# Fitting a nanobody to a helical patch on a Phenylobacterium protein

How do you cover a hydrophobic surface while accommodating the charges around it? This site, on an endonuclease domain-containing protein from Phenylobacterium sp., is a helix and a neighbouring strand rich in aliphatic residues, with acidic side chains at one end and a lysine-proline tail at the other.

Target sequence: MTEPEVMLWSRLRRRLPDEPVFRRQHPVGVYILDFFCPTARLAVEIDGHLHGEDAQRAHDERRDRWLVSQSLVVQRITASSVFEDVDEIADGLRILAASLAGQKP

Starting nanobody: QVQLVESGGGLVQAGGSLRLSCAASGFTSRSYLLYWYRQAPGKEREWVAAIMITLDYTEYADSVKGRFTISRDNAKNTVYLQMNSLKPEDTAVYYCYVYKKGHYWGQGTQVTVSA

Computed backbone of the complex, before any changes:
Amino acid sequence: MTEPEVMLWSRLRRRLPDEPVFRRQHPVGVYILDFFCPTARLAVEIDGHLHGEDAQRAHDERRDRWLVSQSLVVQRITASSVFEDVDEIADGLRILAASLAGQKP
Amino acid sequence: QVQLVESGGGLVQAGGSLRLSCAASGFTSRSYLLYWYRQAPGKEREWVAAIMITLDYTEYADSVKGRFTISRDNAKNTVYLQMNSLKPEDTAVYYCYVYKKGHYWGQGTQVTVSA
Repeated sequence: MTEPEVMLWSRLRRRLPDEPVFRRQHPVGVYILDFFCPTARLAVEIDGHLHGEDAQRAHDERRDRWLVSQSLVVQRITASSVFEDVDEIADGLRILAASLAGQKP
Repeated sequence: QVQLVESGGGLVQAGGSLRLSCAASGFTSRSYLLYWYRQAPGKEREWVAAIMITLDYTEYADSVKGRFTISRDNAKNTVYLQMNSLKPEDTAVYYCYVYKKGHYWGQGTQVTVSA
């Protein structure tokens, strides 16, 4: 795992009462997701590559379209945002996962 | 003290545009979902759009997809709802809403779309 993956997993691995559970390195079809929340059907991908890479962008778009076709919600997160404030990113993913697993308030 | 304040409502002709703002203050973190709801006279409040403040996530009700765009300016702690191609049926009081350890509603801003 990369450094931002290790940082984020250290927050997401905690199992709190009545909160959605995240898994790491979860296989779906031919892809392996960085993180996945089954009850929310939420896929999380950390983007550590430089922006502006056309081939990488095209691959990510194909991957994301396929994941959406499988009824997954995809969150692509930059490594820089994880370095900036991993606690806010993890908290946001937990809130989003809870919303997707339940119903809108 | 958590506060949500809507602004930008008004009277506009069908086919026109408005941009609503929701200024958020008093939250100790930016990890929350912010929703736009609307309520027309005599009708139940209905969900319109949602945005995650710290993640790249937006969602729209089918009735507004392609016409409305939700966005944010985190430096200003403000969420926007850009409403284009407005129709008379979009006439309602528009509310922003956050659920985080409680229910927080703004006061609402009136949007009136004339034929």

All structures and changes in binding described here come from computation, not experiment. Mutations are always in the nanobody, and each candidate is compared with the reference, the best design so far.

## 1. S29Y, S31Y, M52Q

Together, S29Y, S31Y and M52Q are predicted to weaken binding. In CDR1, S31 hydrogen-bonds to target E88, whereas Y31 lies against target I77, S81 and I89. In CDR2, Q52 exchanges methionine's contact with target G92 for L96 and a hydrogen bond to Q75. The pose shifts and other hydrogen bonds break, perhaps to accommodate the bulky Y31.

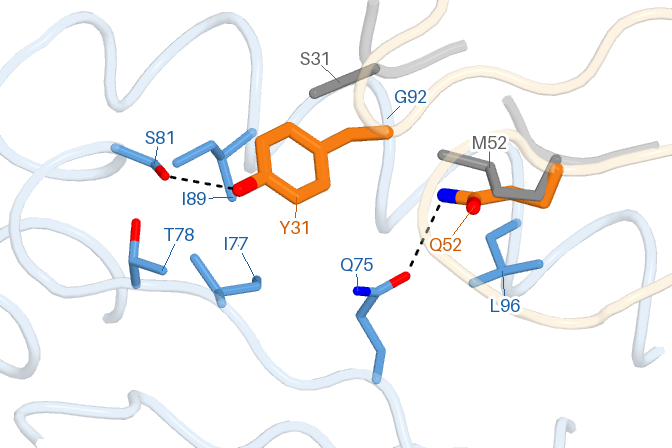
S31Y and M52Q near target Q75, I77 and I89, with the old binder overlaid on the new pose (old side chains gray, new orange, target blue). These views use one predicted model apiece and draw its polar contacts as dashes; the text goes by what most predictions agree on, which may be fewer bonds.

## 2. L33S, Y35L, D56A

The candidate with L33S, Y35L and D56A is far inferior by the score. In the reference, L33 touches target L96, Y35 meets target S99 and P105, and the D56 backbone bonds to target Q75. The variant cannot be placed reliably, so blaming the smaller side chains is only an inference.

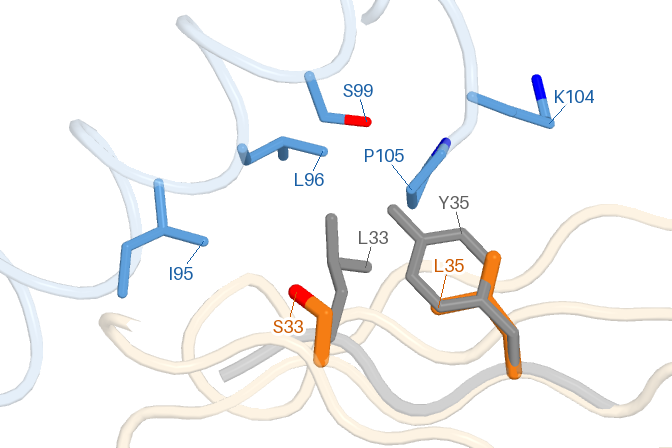
Y35L and L33S overlaid on the earlier pose, beside target L96, S99 and P105.

## 3. R30S, S31P, Y35E

R30S, S31P and Y35E are predicted to be deleterious as a set. Positions 30 and 31 lose their hydrogen bonds to target E88, although proline finds target D91, G92 and I95. E35 gives up tyrosine's hold on target S99 and P105, and the salt bridge from binder E59 to target K104 disappears. The new packing apparently cannot repay these losses.

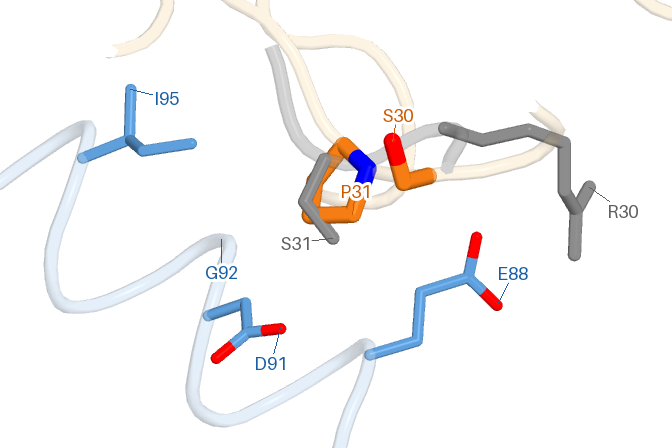
S31P and R30S beside target E88, D91, G92 and I95.

## 4. S29M, T54D, Y97F

Combining S29M, T54D and Y97F is predicted to impair binding severely. No trustworthy pose emerges. T54 sat near target E88, so aspartate might be repelled there, while F97 removes a hydroxyl from the ring contacting target P105. Neither effect is isolated.

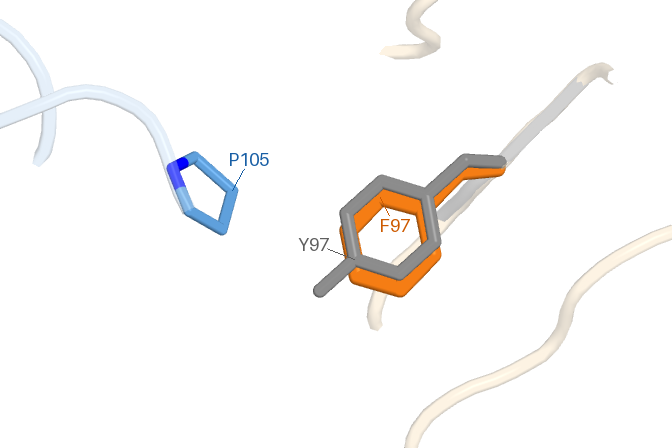
Y97F overlaid on the earlier pose, next to target P105.

## 5. S29Y

On its own, S29Y is predicted to be neutral. Serine only grazes target E88 and D91, and tyrosine makes no lasting contact. This suggests that candidate 1 suffered from its other mutations. The starting design remains the reference.

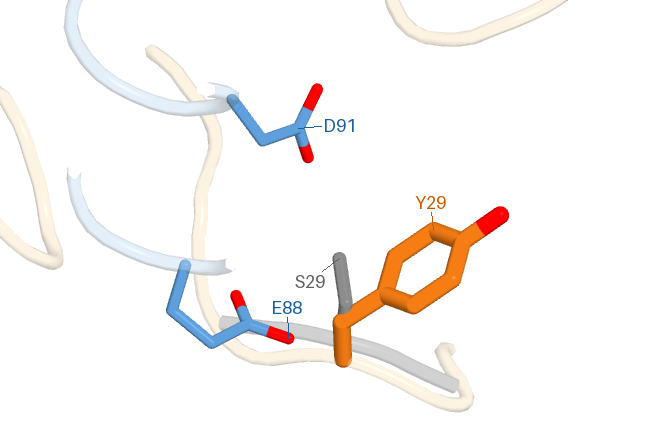
S29Y with target E88 and D91.

## 6. S29I, S31A, L55F

A large loss of binding is predicted for S29I, S31A and L55F. S31 had bonded to target E88, and L55 had nestled against target G92, L93 and L96. A rigid phenyl ring may fit that spot poorly, but the modelled placement is too uncertain to tell.

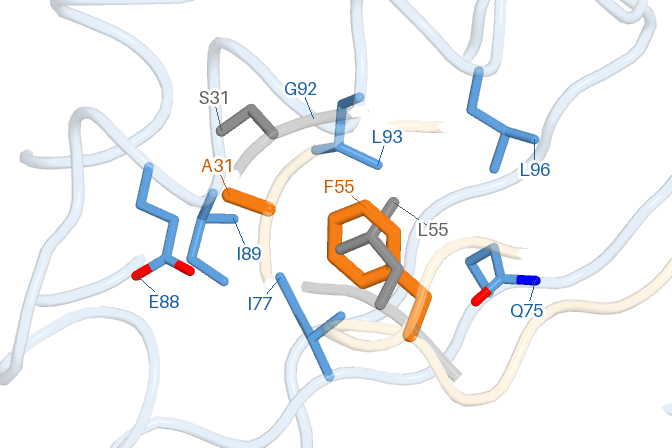
L55F and S31A with target E88, G92, L93 and L96.

## 7. S31A, T54L, Y99L

S31A, T54L and Y99L are predicted to improve binding, and all three enter the reference. A31 gives up serine's hydrogen bonds to target E88 but still touches D91. L54 lies against target E88 and I89, which threonine hardly engaged, and L99 in CDR3 reaches target P105. Binder R30 also gains a salt bridge to target E88.

Added nonpolar contact plausibly outweighs the lost hydrogen bonds, which often contribute little where water competes for them.

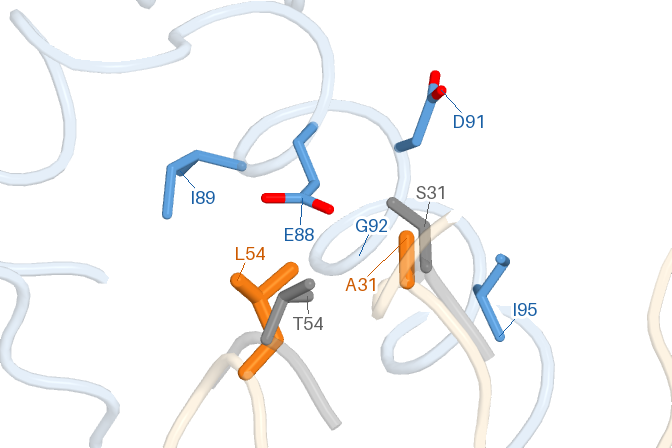
S31A and T54L beside target E88, I89 and D91.

## 8. L55H, Y57F, L99Y

With L55H, Y57F and the reversion L99Y, the design is far inferior by the score. No dependable pose remains. L55 had occupied a hydrophobic patch of target I77, G92, L93 and L96, where polar histidine could be costly. However, Y57's contacts with target V73 and L96, and L99's with target P105, are also at stake.

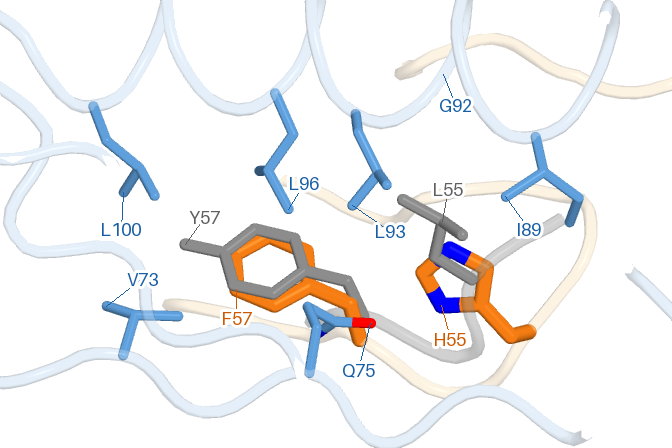
L55H and Y57F overlaid on the earlier pose, near target V73, L93 and L96.

## 9. M52H

M52H alone is predicted to strengthen binding and is carried forward. Methionine touched target G92 and I95. Histidine sits against G92 and L96 and hydrogen-bonds to the G92 backbone. Glycine leaves the helix backbone accessible, which probably suits a compact ring bearing a donor. Binder D56 also regains the backbone bond to target Q75 that it lost in candidate 7.

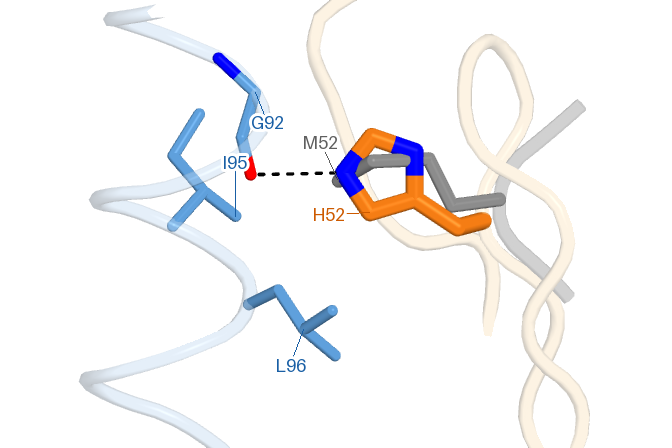
M52H with target G92, I95 and L96.

## 10. S29G, L33F, D56E

The set S29G, L33F and D56E is superior by the score and becomes the reference. Where L33 reached only target I95, F33 spans target I95, L96 and S99. Meanwhile, G29 loses a hydrogen bond that serine had by now formed to target E88, and E56 lets go of target Q75. Broader coverage of the helix is the likeliest benefit, though no single mutant confirms it.

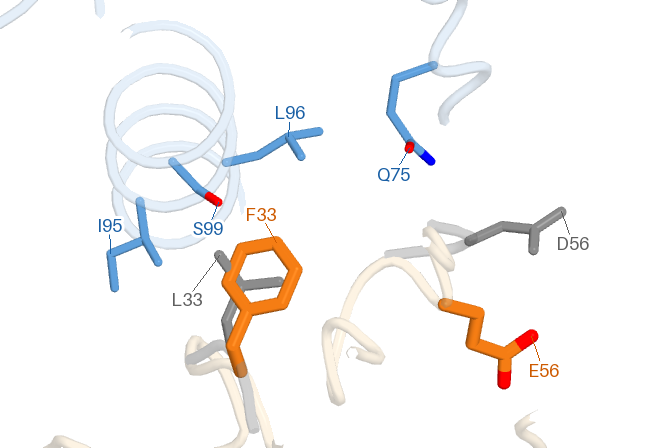
L33F and D56E with target Q75, I95, L96 and S99.

## 11. A31S

Reverting with A31S leaves predicted binding about the same, so alanine stays. Serine keeps the contact with target D91 and adds hydrogen bonds to the backbone of target E88 and G92. These may only just repay the cost of stripping water from the hydroxyl.

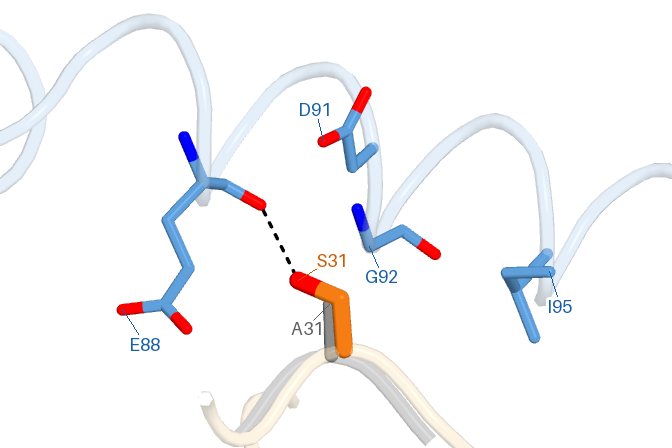
A31S beside target E88, D91 and G92.

## 12. A31G, Y35W, L54R

A31G, Y35W and L54R are predicted to be strongly deleterious. R54 forms salt bridges with target E84 and E88, and W35 adds target I95, while G31 trades contact with target D91 for a backbone bond to E88. Elsewhere, binder R30 and H52 lose their hydrogen bonds to the helix, and F33 leaves target S99. The new charge pairs seem insufficient to offset a disturbed fit.

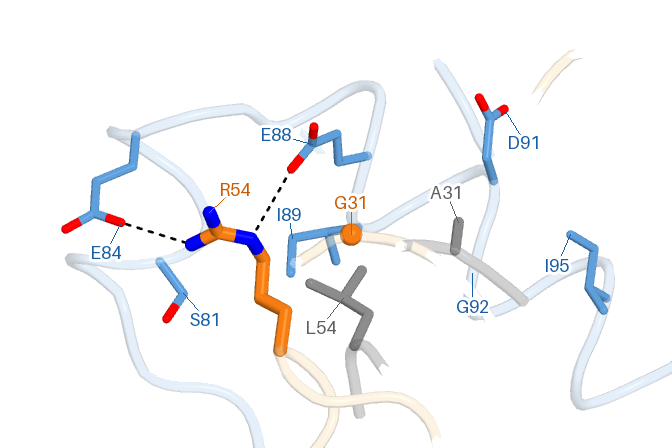
L54R and A31G near target E84, E88, I89 and D91.

## 13. F33Y, Y35W, L55S

Predicted binding weakens sharply with F33Y, Y35W and L55S. The nanobody adopts a different pose: Y33 moves from the helix to target V73 and V74, and W35 from target P105 to V73, L96 and L100. S55 merely brushes target V68. Removing leucine's hydrophobic anchor could explain the rearrangement, although the larger rings may contribute.

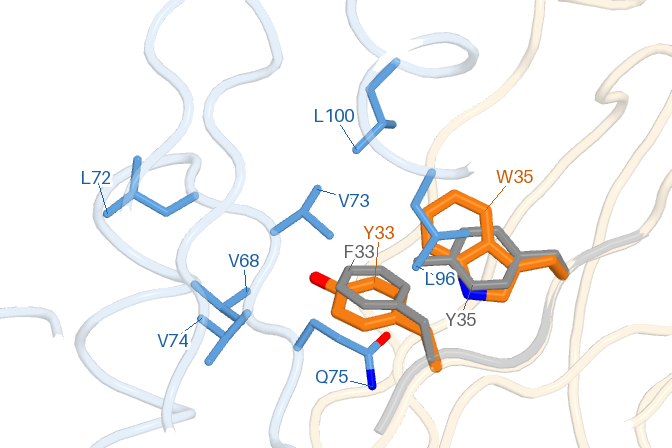
F33Y and Y35W near target V73, V74, L96 and L100, with the old binder overlaid on the new pose.

## 14. Y57H

Y57H is level with the reference by the score and is not adopted. Histidine retains target L96 but drops V73 and L100, while binder E59 gains contact with target K104. Tyrosine's full reach therefore appears dispensable.

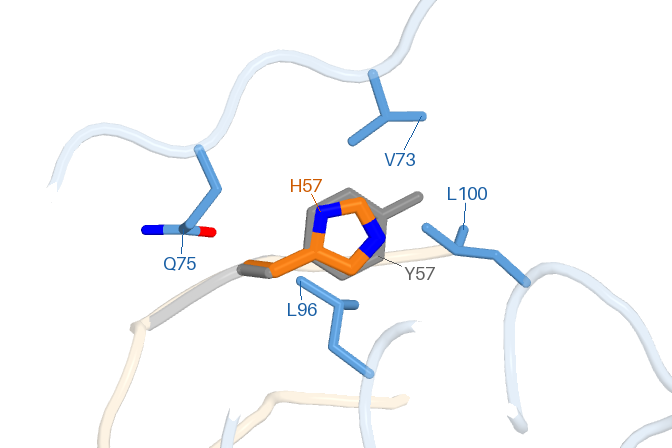
Y57H with target V73, L96 and L100.

## 15. F33L, L54V, L99F

F33L, L54V and L99F are predicted to impair binding greatly. L33 no longer reaches target S99, V54 scarcely meets target E88 and I89, and F99 only skims target I95 and A98. Binder Y35 and Y37 also release target P105. Every replacement is hydrophobic, so size and shape seem to matter as well.

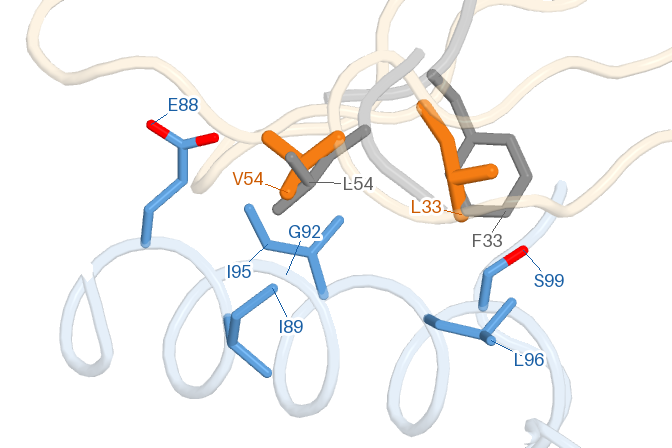
F33L and L54V beside target E88, I89, I95, L96 and S99.

## 16. H52F

H52F is far inferior by the score. Phenylalanine contacts target G92, I95 and L96 but cannot make histidine's hydrogen bond. Binder A31, F33 and W47 lose contact with target D91, I95 and K104, respectively. This single mutation suggests that histidine's polarity or smaller size matters more than aromaticity.

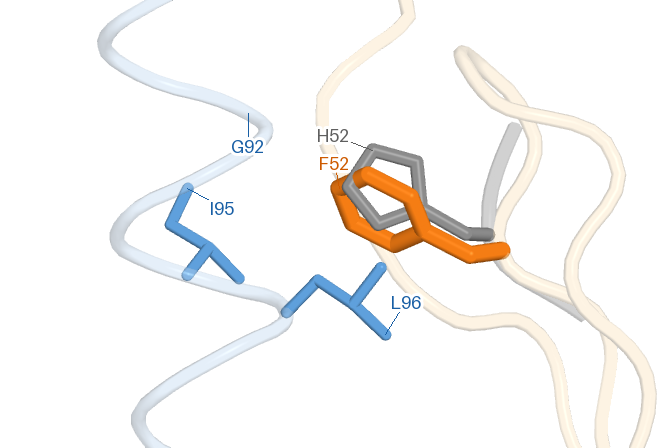
H52F with target G92, I95 and L96.

## What the predictions favor

Candidate 10 is the best design overall and is predicted to bind far better than the start. It carries S29G, S31A, L33F, M52H, T54L, D56E and Y99L.

Final nanobody: QVQLVESGGGLVQAGGSLRLSCAASGFTGRAYFLYWYRQAPGKEREWVAAIHILLEYTEYADSVKGRFTISRDNAKNTVYLQMNSLKPEDTAVYYCYVLKKGHYWGQGTQVTVSA

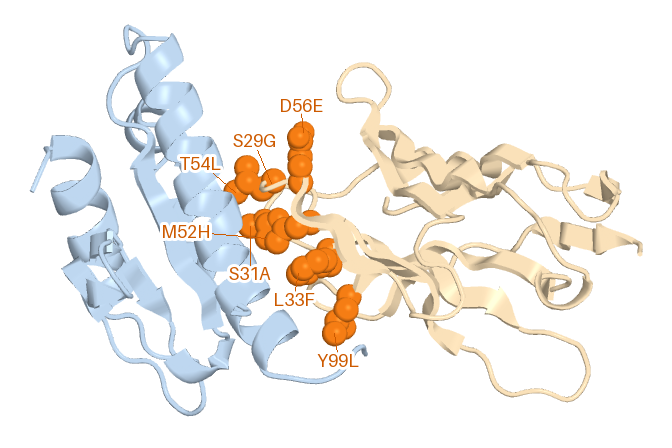
The final complex, with the target pale blue, the binder pale orange and side chains that differ from the start as orange spheres.

The predictions favor a close-fitting hydrophobic cover for the helix, with one well-placed polar group. The clearest preference is histidine at binder position 52, bonding to the backbone of target G92. Grouped mutations also support phenylalanine at 33 over target I95, L96 and S99, leucine at 54 against target E88 and I89, and leucine at 55 between helix and strand.

Around this core, the binder's R30 backbone holds target E88, its Y35, Y37 and Y97 meet target P105, and its W47 and E59 engage target K104. There is some latitude at binder position 29, at 31 (alanine or serine) and at 57 (tyrosine or histidine).

The predictions disfavor phenylalanine at 52. Every candidate that replaces Y35 or L55, or puts a charge at 54, also fares worse, though always alongside other mutations. Extra hydrogen bonds and salt bridges do not guarantee a predicted gain, so judge each by what happens to the surrounding fit.